# Designing a nanobody against a CheW-like protein

The target is a CheW-like domain-containing protein from Ferroacidibacillus organovorans.

Target sequence: MEKVVLFRVGAERFAVPVDRVQSIERIPELTLVPYAPTFVKGMTSLRGQIVPVIDLSERFSYESTSSEHERRMLVVLTRDEWVGLLVDAAQDVIEVQDGARQPAPRVGLSLRREFLLGVIRQNEQLIMMLDLDALFTDEEKDAVRSGMEMVQ

Starting nanobody, numbered sequentially like the target: QVQLQESGGGLVQAGGSLRLSCAASGRTFSNYNMGWFRQAPGKEREFVAAVDWDDGSTYNADSVKGRFTISRDNAKNTVSLQMNSLKPEDTAVYYCAAMLGSSRSERLAAYWGQGTQVTVSS

In silico complex, binder last:
């Protein structure tokens, strides 16, 4: 059975695989990354690694709907590196039931489907399965990497 | 498949000590804080102690601070809880857990053991 971490961005529920999540932290102090895309809020040091931190509500153009004390940083492993994801709430860890995972529909979602691996319909909830490897374009990765090197 | 197995529970007199162990198998837990929760009869499960897998930082609930010591043996992939100066109110089922967050919320525990009973007689 696949286990996923549930979290909220804006009014929408998202999931990522448990084995892609390193930790869930309070939002730390961030160092600005020069010339990075605006959804990159900065960088931070976690367990000896410097990771870029992105605001998923800004990445997805959602309005944030939580108080600051509910917001968290999910530290996730992408194909290339560790990344911090700012989310409006970290909610639960659940097992995905057989048959609950479906392909992302071509229409009817507020989020573009290239950010999604699919959807999960379970417990009367619709949950968007986030594709962690699709969060940055190659150009955005280069800009973030270059900006982080300028600070170090 | 990830498995957590507790051992070391039992009956002990107030003021005594016990040492709980939790053996983890199936994969490394480098992305997890390992720890202990407990549930007394008629009460909600509560956080007891945790240790960060990578840097060894430890966290204790106020109710056990100074009496319980959590430790981890990376070579054996085990986490242990040394419980000293035990009190009747420490009576509970103790669960080993692997947690994703730095919070003490059980909702973010990805894996649980089956539990081991600790009974402290007066």

All structures and outcomes here are computed, with each verdict resting on a predicted interface score instead of an experiment.

## CDR3 against the target's strands

Problem: The first mutant changes the binder's asparagine 31 to tyrosine, leucine 108 to valine and tyrosine 111 to leucine. The original residues rest against target Gln22, Ile24 and Asp92, and Lys3, respectively. How does it compare with the starting baseline?

Solution: It is predicted to weaken binding greatly. No reliable pose emerges, and the three changes cannot be judged separately.

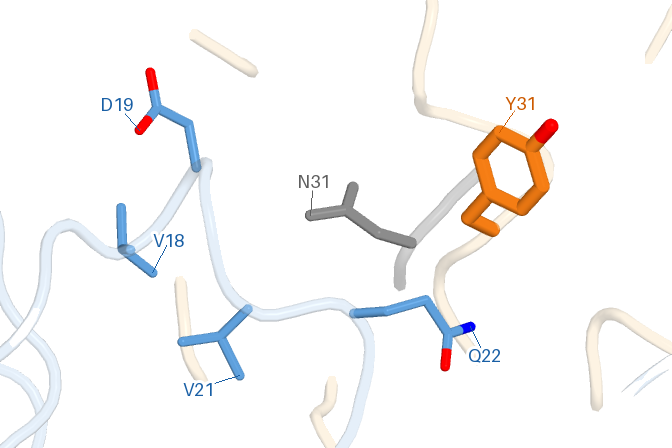
Asparagine 31 to tyrosine near target Val21 and Gln22, with the old side chain gray, the new one orange and target residues blue. Only one of the repeated predictions is pictured each time, with dashes for its possible hydrogen bonds; the text follows the consensus of the predictions, so the two can differ.

Problem: Binder Leu108 lies against target Ile24 and Asp92. What happens on changing only leucine 108 to tyrosine?

Solution: The mutant is inferior by the score. Its placement is uncertain, so the ring may be hard to accommodate in this version of the loop.

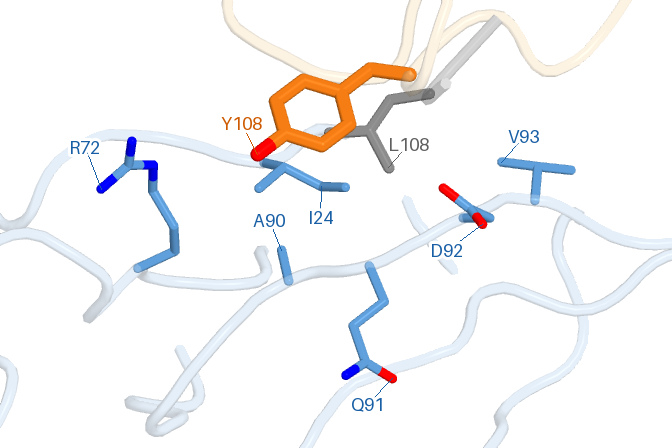
Leucine 108 to tyrosine near target Ile24, Ala90 and Asp92.

Problem: Consider leucine 100 to histidine, glycine 101 to arginine and arginine 107 to tyrosine. Leu100 contacts target Val18 and Ile24, Gly101 grazes Ile24, and Arg107 bonds to target Gln91, Asp92 and Val93. What follows?

Solution: The combination is predicted to diminish binding. Without a dependable pose, lost hydrophobic contact and added bulk are only possible causes.

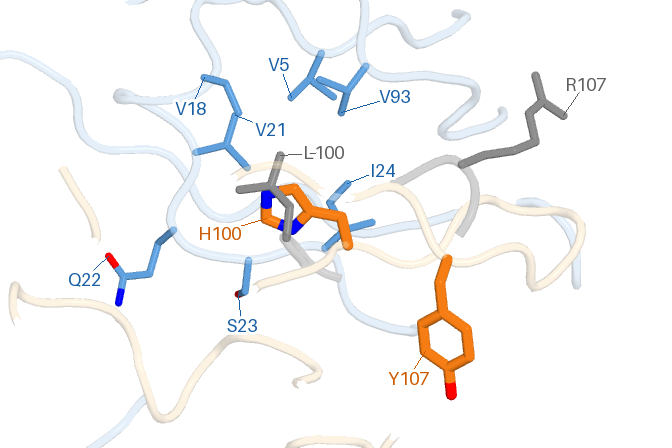
Leucine 100 to histidine and arginine 107 to tyrosine near target Val18, Ile24 and Val93.

Problem: How does leucine 108 to histidine fare at the binder's contact with target Ile24 and Asp92?

Solution: It is predicted to destabilize the complex severely, and docking becomes uncertain. A polar ring may be a poor partner for hydrophobic Ile24.

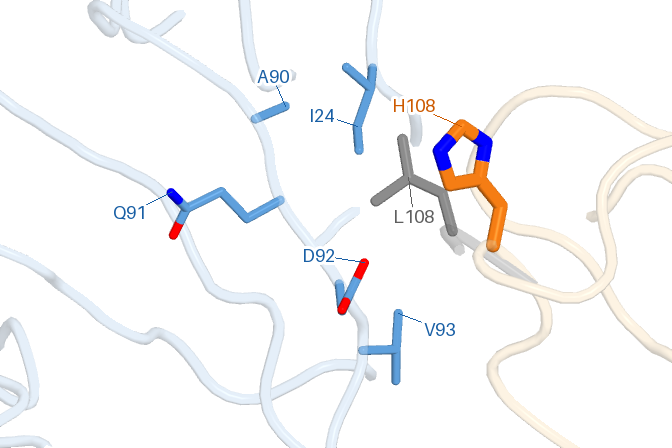
Leucine 108 to histidine near target Ile24 and Asp92.

## The Arg47 side and the ends of CDR3

Problem: This mutant changes aspartate 54 to asparagine and leucine 108 to isoleucine. Asp54 in CDR2 forms a salt bridge with target Arg47, while Leu108 meets target Ile24 and Asp92. What is the effect?

Solution: The pair is predicted to be tolerated, with no real gain, so the baseline stays. Asn54 hydrogen-bonds to the Arg47 backbone, and Ile108 nestles against target Ile24 and Ala90. The salt bridge appears dispensable.

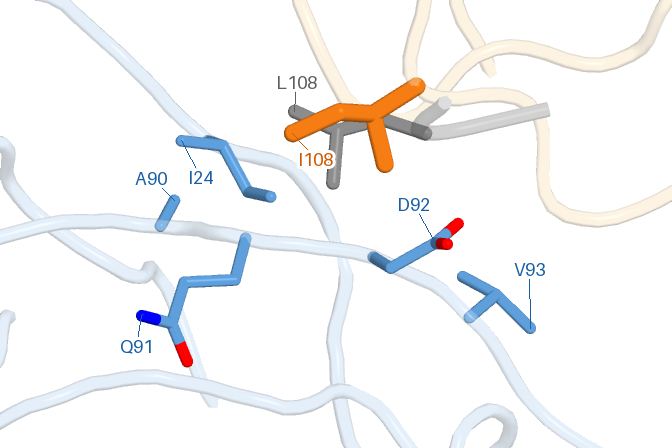
Leucine 108 to isoleucine near target Ile24 and Ala90.

Problem: Now take aspartate 52 to proline, arginine 107 to alanine and alanine 110 to glycine. Asp52 and Arg107 form salt bridges with target Arg47 and Asp92, and the Ala110 backbone bonds to target Lys3. Does binding shift?

Solution: Predicted binding is about unchanged, and the baseline stays. Both bridges disappear, but Ala107 and Gly110 retain backbone bonds to target Val93 and Lys3. These, with new bonds from CDR1, may sustain the interface.

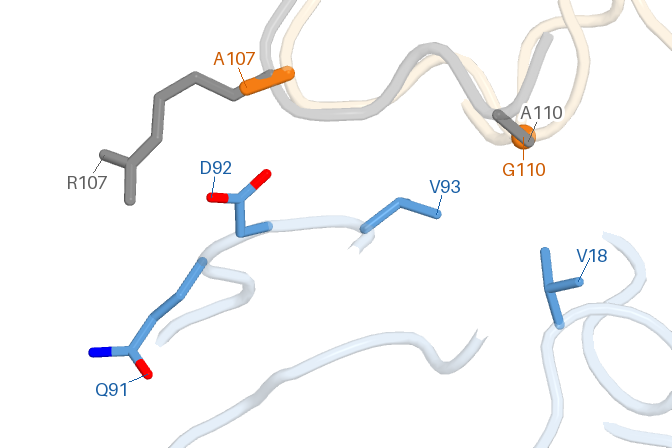
Arginine 107 to alanine and alanine 110 to glycine near target Val18, Asp92 and Val93.

Problem: Met99, early in the binder's CDR3, has no lasting target contact. What does methionine 99 to leucine do?

Solution: It is predicted to strengthen binding and becomes the baseline. Leu99 makes no lasting contact either. Elsewhere, binder Arg27 gains a bond to target Asp19, while Asp54 loses its salt bridge and Ser102 a backbone bond. The contacts leave the gain unexplained, though leucine might favor a useful loop shape.

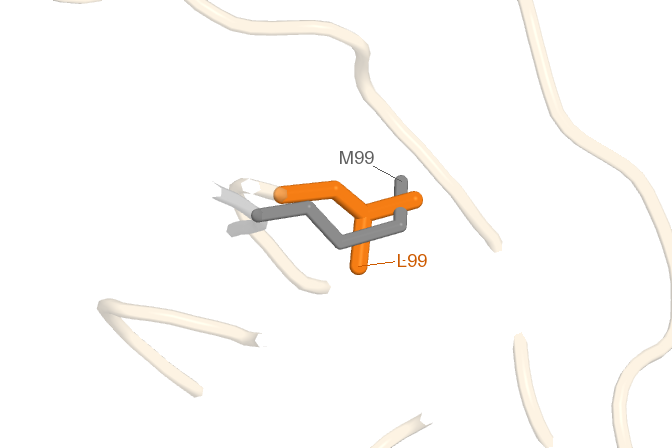
Methionine 99 to leucine, with no target residue close enough to draw.

Problem: The next mutant combines asparagine 31 to glutamate, aspartate 55 to glutamine and glutamate 106 to alanine. Only Asn31 steadily engages the target, now by hydrogen-bonding to Arg47. How does it do?

Solution: It is superior by the score, and all three changes carry forward. Glu31 bonds to Arg47 through its own backbone, while Gln55 and Ala106 remain without steady partners. Redistributed charge might help, but the contacts offer no clear explanation.

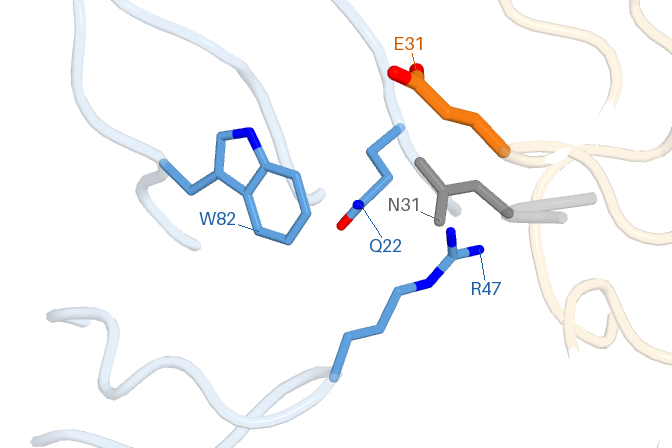
Asparagine 31 to glutamate near target Gln22, Arg47 and Trp82.

## CDR3 around Ile24 and Glu25

Problem: Try serine 102 to asparagine, alanine 109 to phenylalanine and tyrosine 111 to leucine. Ser102 and Tyr111 hydrogen-bond to target Glu25 and Asp19, and Ala109 brushes target Val93. What results?

Solution: The mutant is predicted to be highly damaging. It has no trustworthy pose, so crowding and lost hydrogen bonds cannot be told apart.

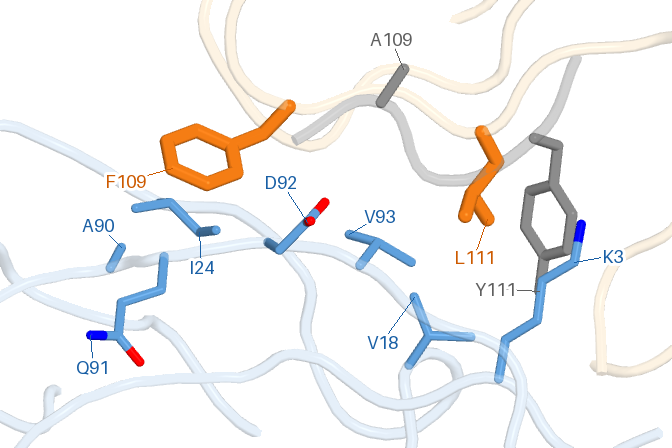
Alanine 109 to phenylalanine and tyrosine 111 to leucine near target Lys3, Val18 and Val93.

Problem: Binder Gly101 skims the target from Gln22 to Glu25. What comes of glycine 101 to lysine?

Solution: This change alone is predicted to weaken binding sharply, leaving no settled pose. Although Glu25 offers an opposite charge, the loop probably needs glycine's small size or backbone freedom.

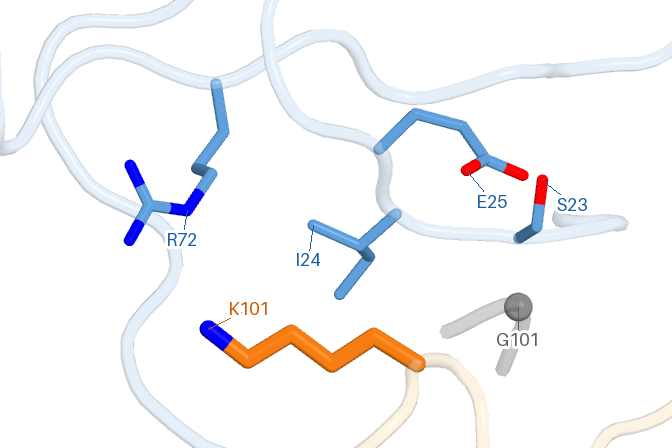
Glycine 101 to lysine near target Ser23, Ile24, Glu25 and Arg72.

Problem: Trp53 leans on target Arg47, and Gly101 skims the Ile24 strand. What about tryptophan 53 to aspartate with glycine 101 to asparagine?

Solution: The mutant is far inferior by the score. Asp53 forms a salt bridge with Arg47 and Asn101 presses on Ile24, while binder Glu31 loses its Arg47 bond. The new contacts may not repay the loss of a broad ring or a flexible glycine.

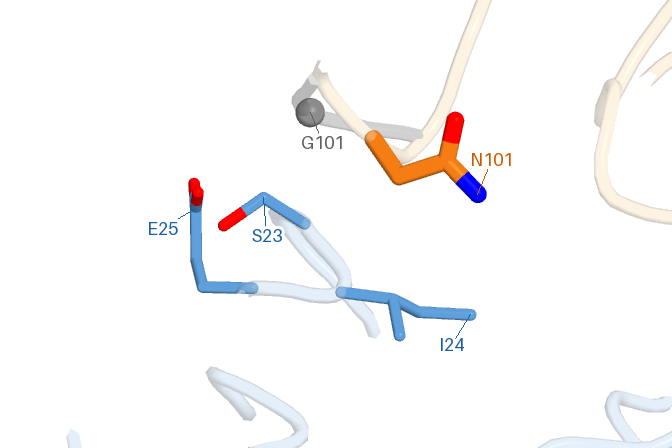
Glycine 101 to asparagine near target Ser23, Ile24 and Glu25.

Problem: Ser103 only grazes target Ile24, whereas Leu108 sits against target Ile24, Ala90 and Asp92. How do serine 103 to isoleucine and leucine 108 to tyrosine fare together?

Solution: They are predicted to boost binding and form the new baseline. Ile103 packs against target Glu25, Arg26 and Arg72, whose side chains offer nonpolar stems. Tyr108 covers Ile24 and Ala90 and hydrogen-bonds to the Ala90 backbone. Binder Leu100 and Ser102 also gain backbone bonds to Ile24 and Glu25. Since Tyr108 alone was unfavorable earlier, its value probably depends on the surrounding loop.

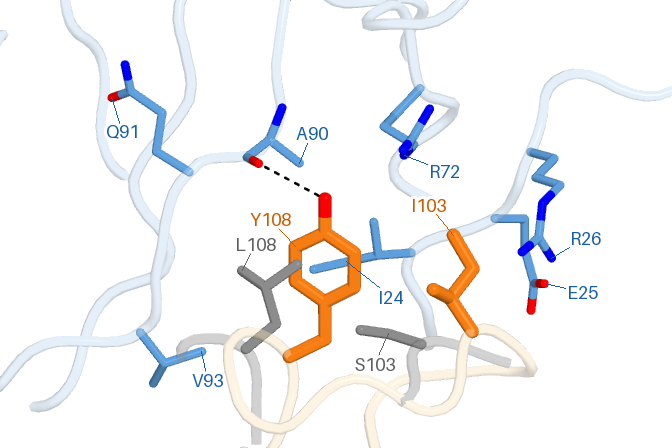
Serine 103 to isoleucine and leucine 108 to tyrosine near target Ile24, Arg26, Arg72 and Ala90.

## CDR3 and its neighboring loops

Problem: This mutant changes glycine 101 to serine, arginine 107 to lysine and alanine 110 to valine. Gly101 and Arg107 lightly touch the target around Ile24 and Asp92, and Ala110 bonds to target Lys3. What happens?

Solution: It is predicted to destabilize the complex greatly. Ser101, Lys107 and Val110 gain contacts with target Ile24, Ala90 and Val18, respectively. However, binder Ser102 and Ile103 each lose a contact with Glu25, suggesting that the loop shifts.

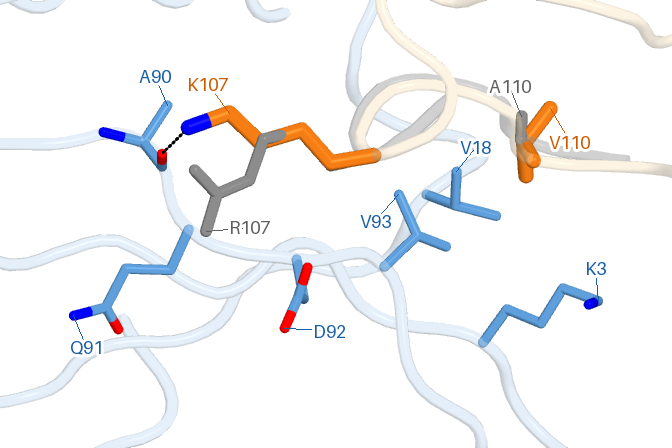
Arginine 107 to lysine and alanine 110 to valine near target Lys3, Val18 and Ala90.

Problem: Leu100 holds target Ile24 through packing and backbone bonding, while Tyr111 brushes target Lys3 and Val18. What follows from leucine 100 to glycine with tyrosine 111 to serine?

Solution: The pair is predicted to diminish binding drastically. No convincing pose remains, plausibly because removing these large side chains costs packing and loop support.

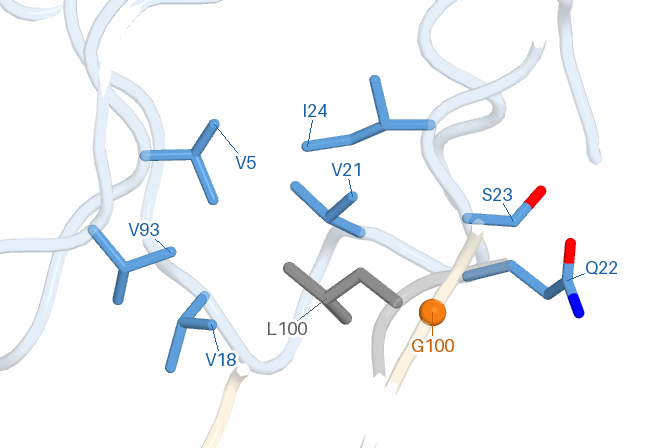
Leucine 100 to glycine, laid onto the earlier design's pose, near target Val18, Val21 and Ile24.

Problem: Consider tryptophan 53 to aspartate, isoleucine 103 to histidine and tyrosine 111 to glutamine. Trp53 meets target Arg47, Ile103 meets target Glu25, Arg26 and Arg72, and Tyr111 grazes target Lys3 and Val18. What is expected?

Solution: The set is predicted to be very damaging, and the binder cannot be placed reliably. Each change reduces hydrophobic character, which may be the shared cost.

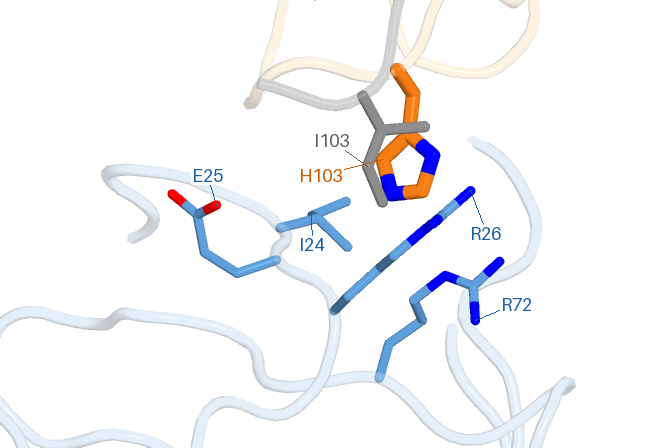
Isoleucine 103 to histidine near target Glu25, Arg26 and Arg72.

Problem: Take isoleucine 103 to methionine, arginine 107 to lysine and alanine 110 to proline. Ile103 spans target Glu25, Arg26 and Arg72, Arg107 skims target Asp92, and Ala110 bonds to target Lys3. How does this mutant compare?

Solution: It is markedly inferior by the score. Met103 contacts Ile24 and Arg72, leaving Glu25 and Arg26. Lys107 pairs backbones with target Val93, and Pro110 keeps the Lys3 bond while reaching Val18. Altered packing at 103 or proline's rigidity could be responsible.

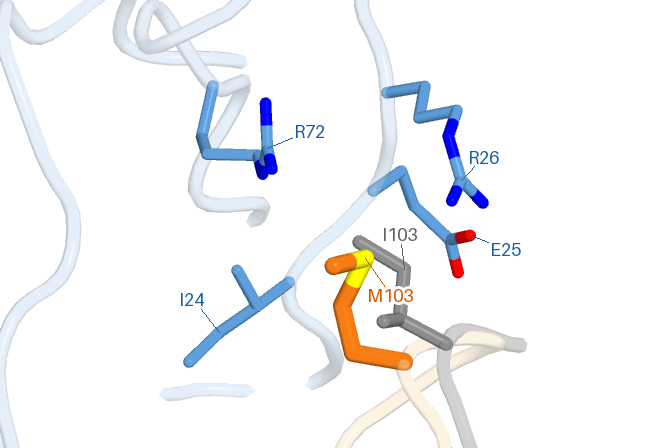
Isoleucine 103 to methionine near target Ile24, Glu25, Arg26 and Arg72.

Problem: Asn33 in CDR1 grazes target Arg47, and Ile103 lies on target Glu25, Arg26 and Arg72. What do asparagine 33 to tyrosine and isoleucine 103 to serine do?

Solution: They are predicted to weaken binding substantially. Neither new residue holds a steady contact, and binder Ser102 lets go of Glu25, although salt bridges appear elsewhere. This fits an anchoring role for Ile103, but Tyr33 may share the blame.

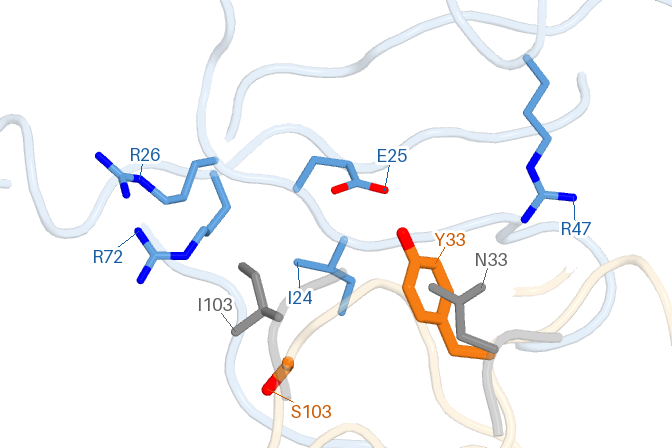
Isoleucine 103 to serine and asparagine 33 to tyrosine near target Glu25, Arg26, Arg47 and Arg72.

Problem: This mutant combines asparagine 33 to glutamine, arginine 107 to leucine and alanine 110 to tyrosine. Asn33 and Arg107 brush target Arg47 and Asp92, and Ala110 bonds to target Lys3. What is the outcome?

Solution: It is predicted to destabilize the complex considerably. Gln33 finds no steady partner, and Leu107 rests on Asp92. Tyr110 trades the Lys3 bond for contacts with target Val18 and Val93, so its bulk may displace the loop.

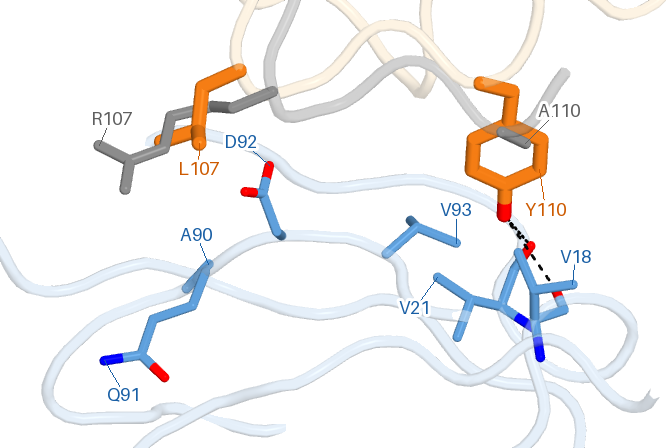
Alanine 110 to tyrosine and arginine 107 to leucine near target Val18, Asp92 and Val93.

## What this target wants

The best design carries Glu31, Gln55, Leu99, Ile103, Ala106 and Tyr108. It is far superior to the start by the score, with a confidently predicted interface.

Best design: QVQLQESGGGLVQAGGSLRLSCAASGRTFSEYNMGWFRQAPGKEREFVAAVDWDQGSTYNADSVKGRFTISRDNAKNTVSLQMNSLKPEDTAVYYCAALLGSIRSARYAAYWGQGTQVTVSS

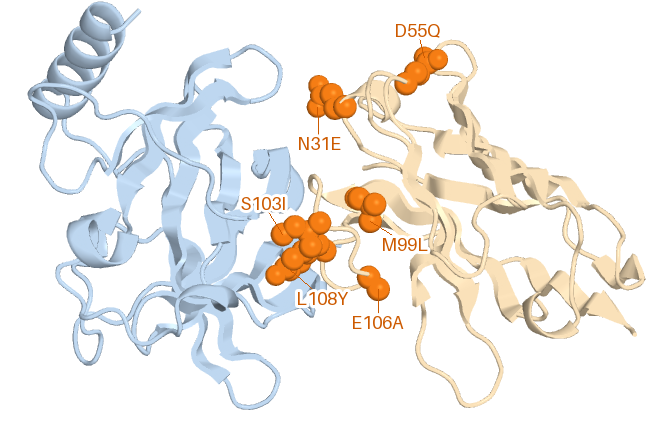
The whole final complex, with the target pale blue, the binder pale orange and side chains that differ from the start as orange spheres.

The predictions favor a CDR3 that follows the target's Ile24 strand. Binder Leu100 supplies hydrophobic packing and backbone bonding, Gly101 stays small, and Ser102 hydrogen-bonds to target Glu25, with Leu99 preferred just before them. Branched, nonpolar Ile103 covers target Glu25, Arg26 and Arg72, in combination with aromatic Tyr108 on target Ile24 and Ala90.

At the edges, binder Trp53 and the Glu31 backbone engage target Arg47, and a small residue at 110 bonds to target Lys3. The starting salt bridges appear expendable.

The predictions discourage side chains at binder position 101, bulk at 110, histidine at 108, and replacing Trp53, Leu100, Ile103 or Tyr111. Only the warnings about lysine at 101 and histidine at 108 rest on single changes, so the others are less certain.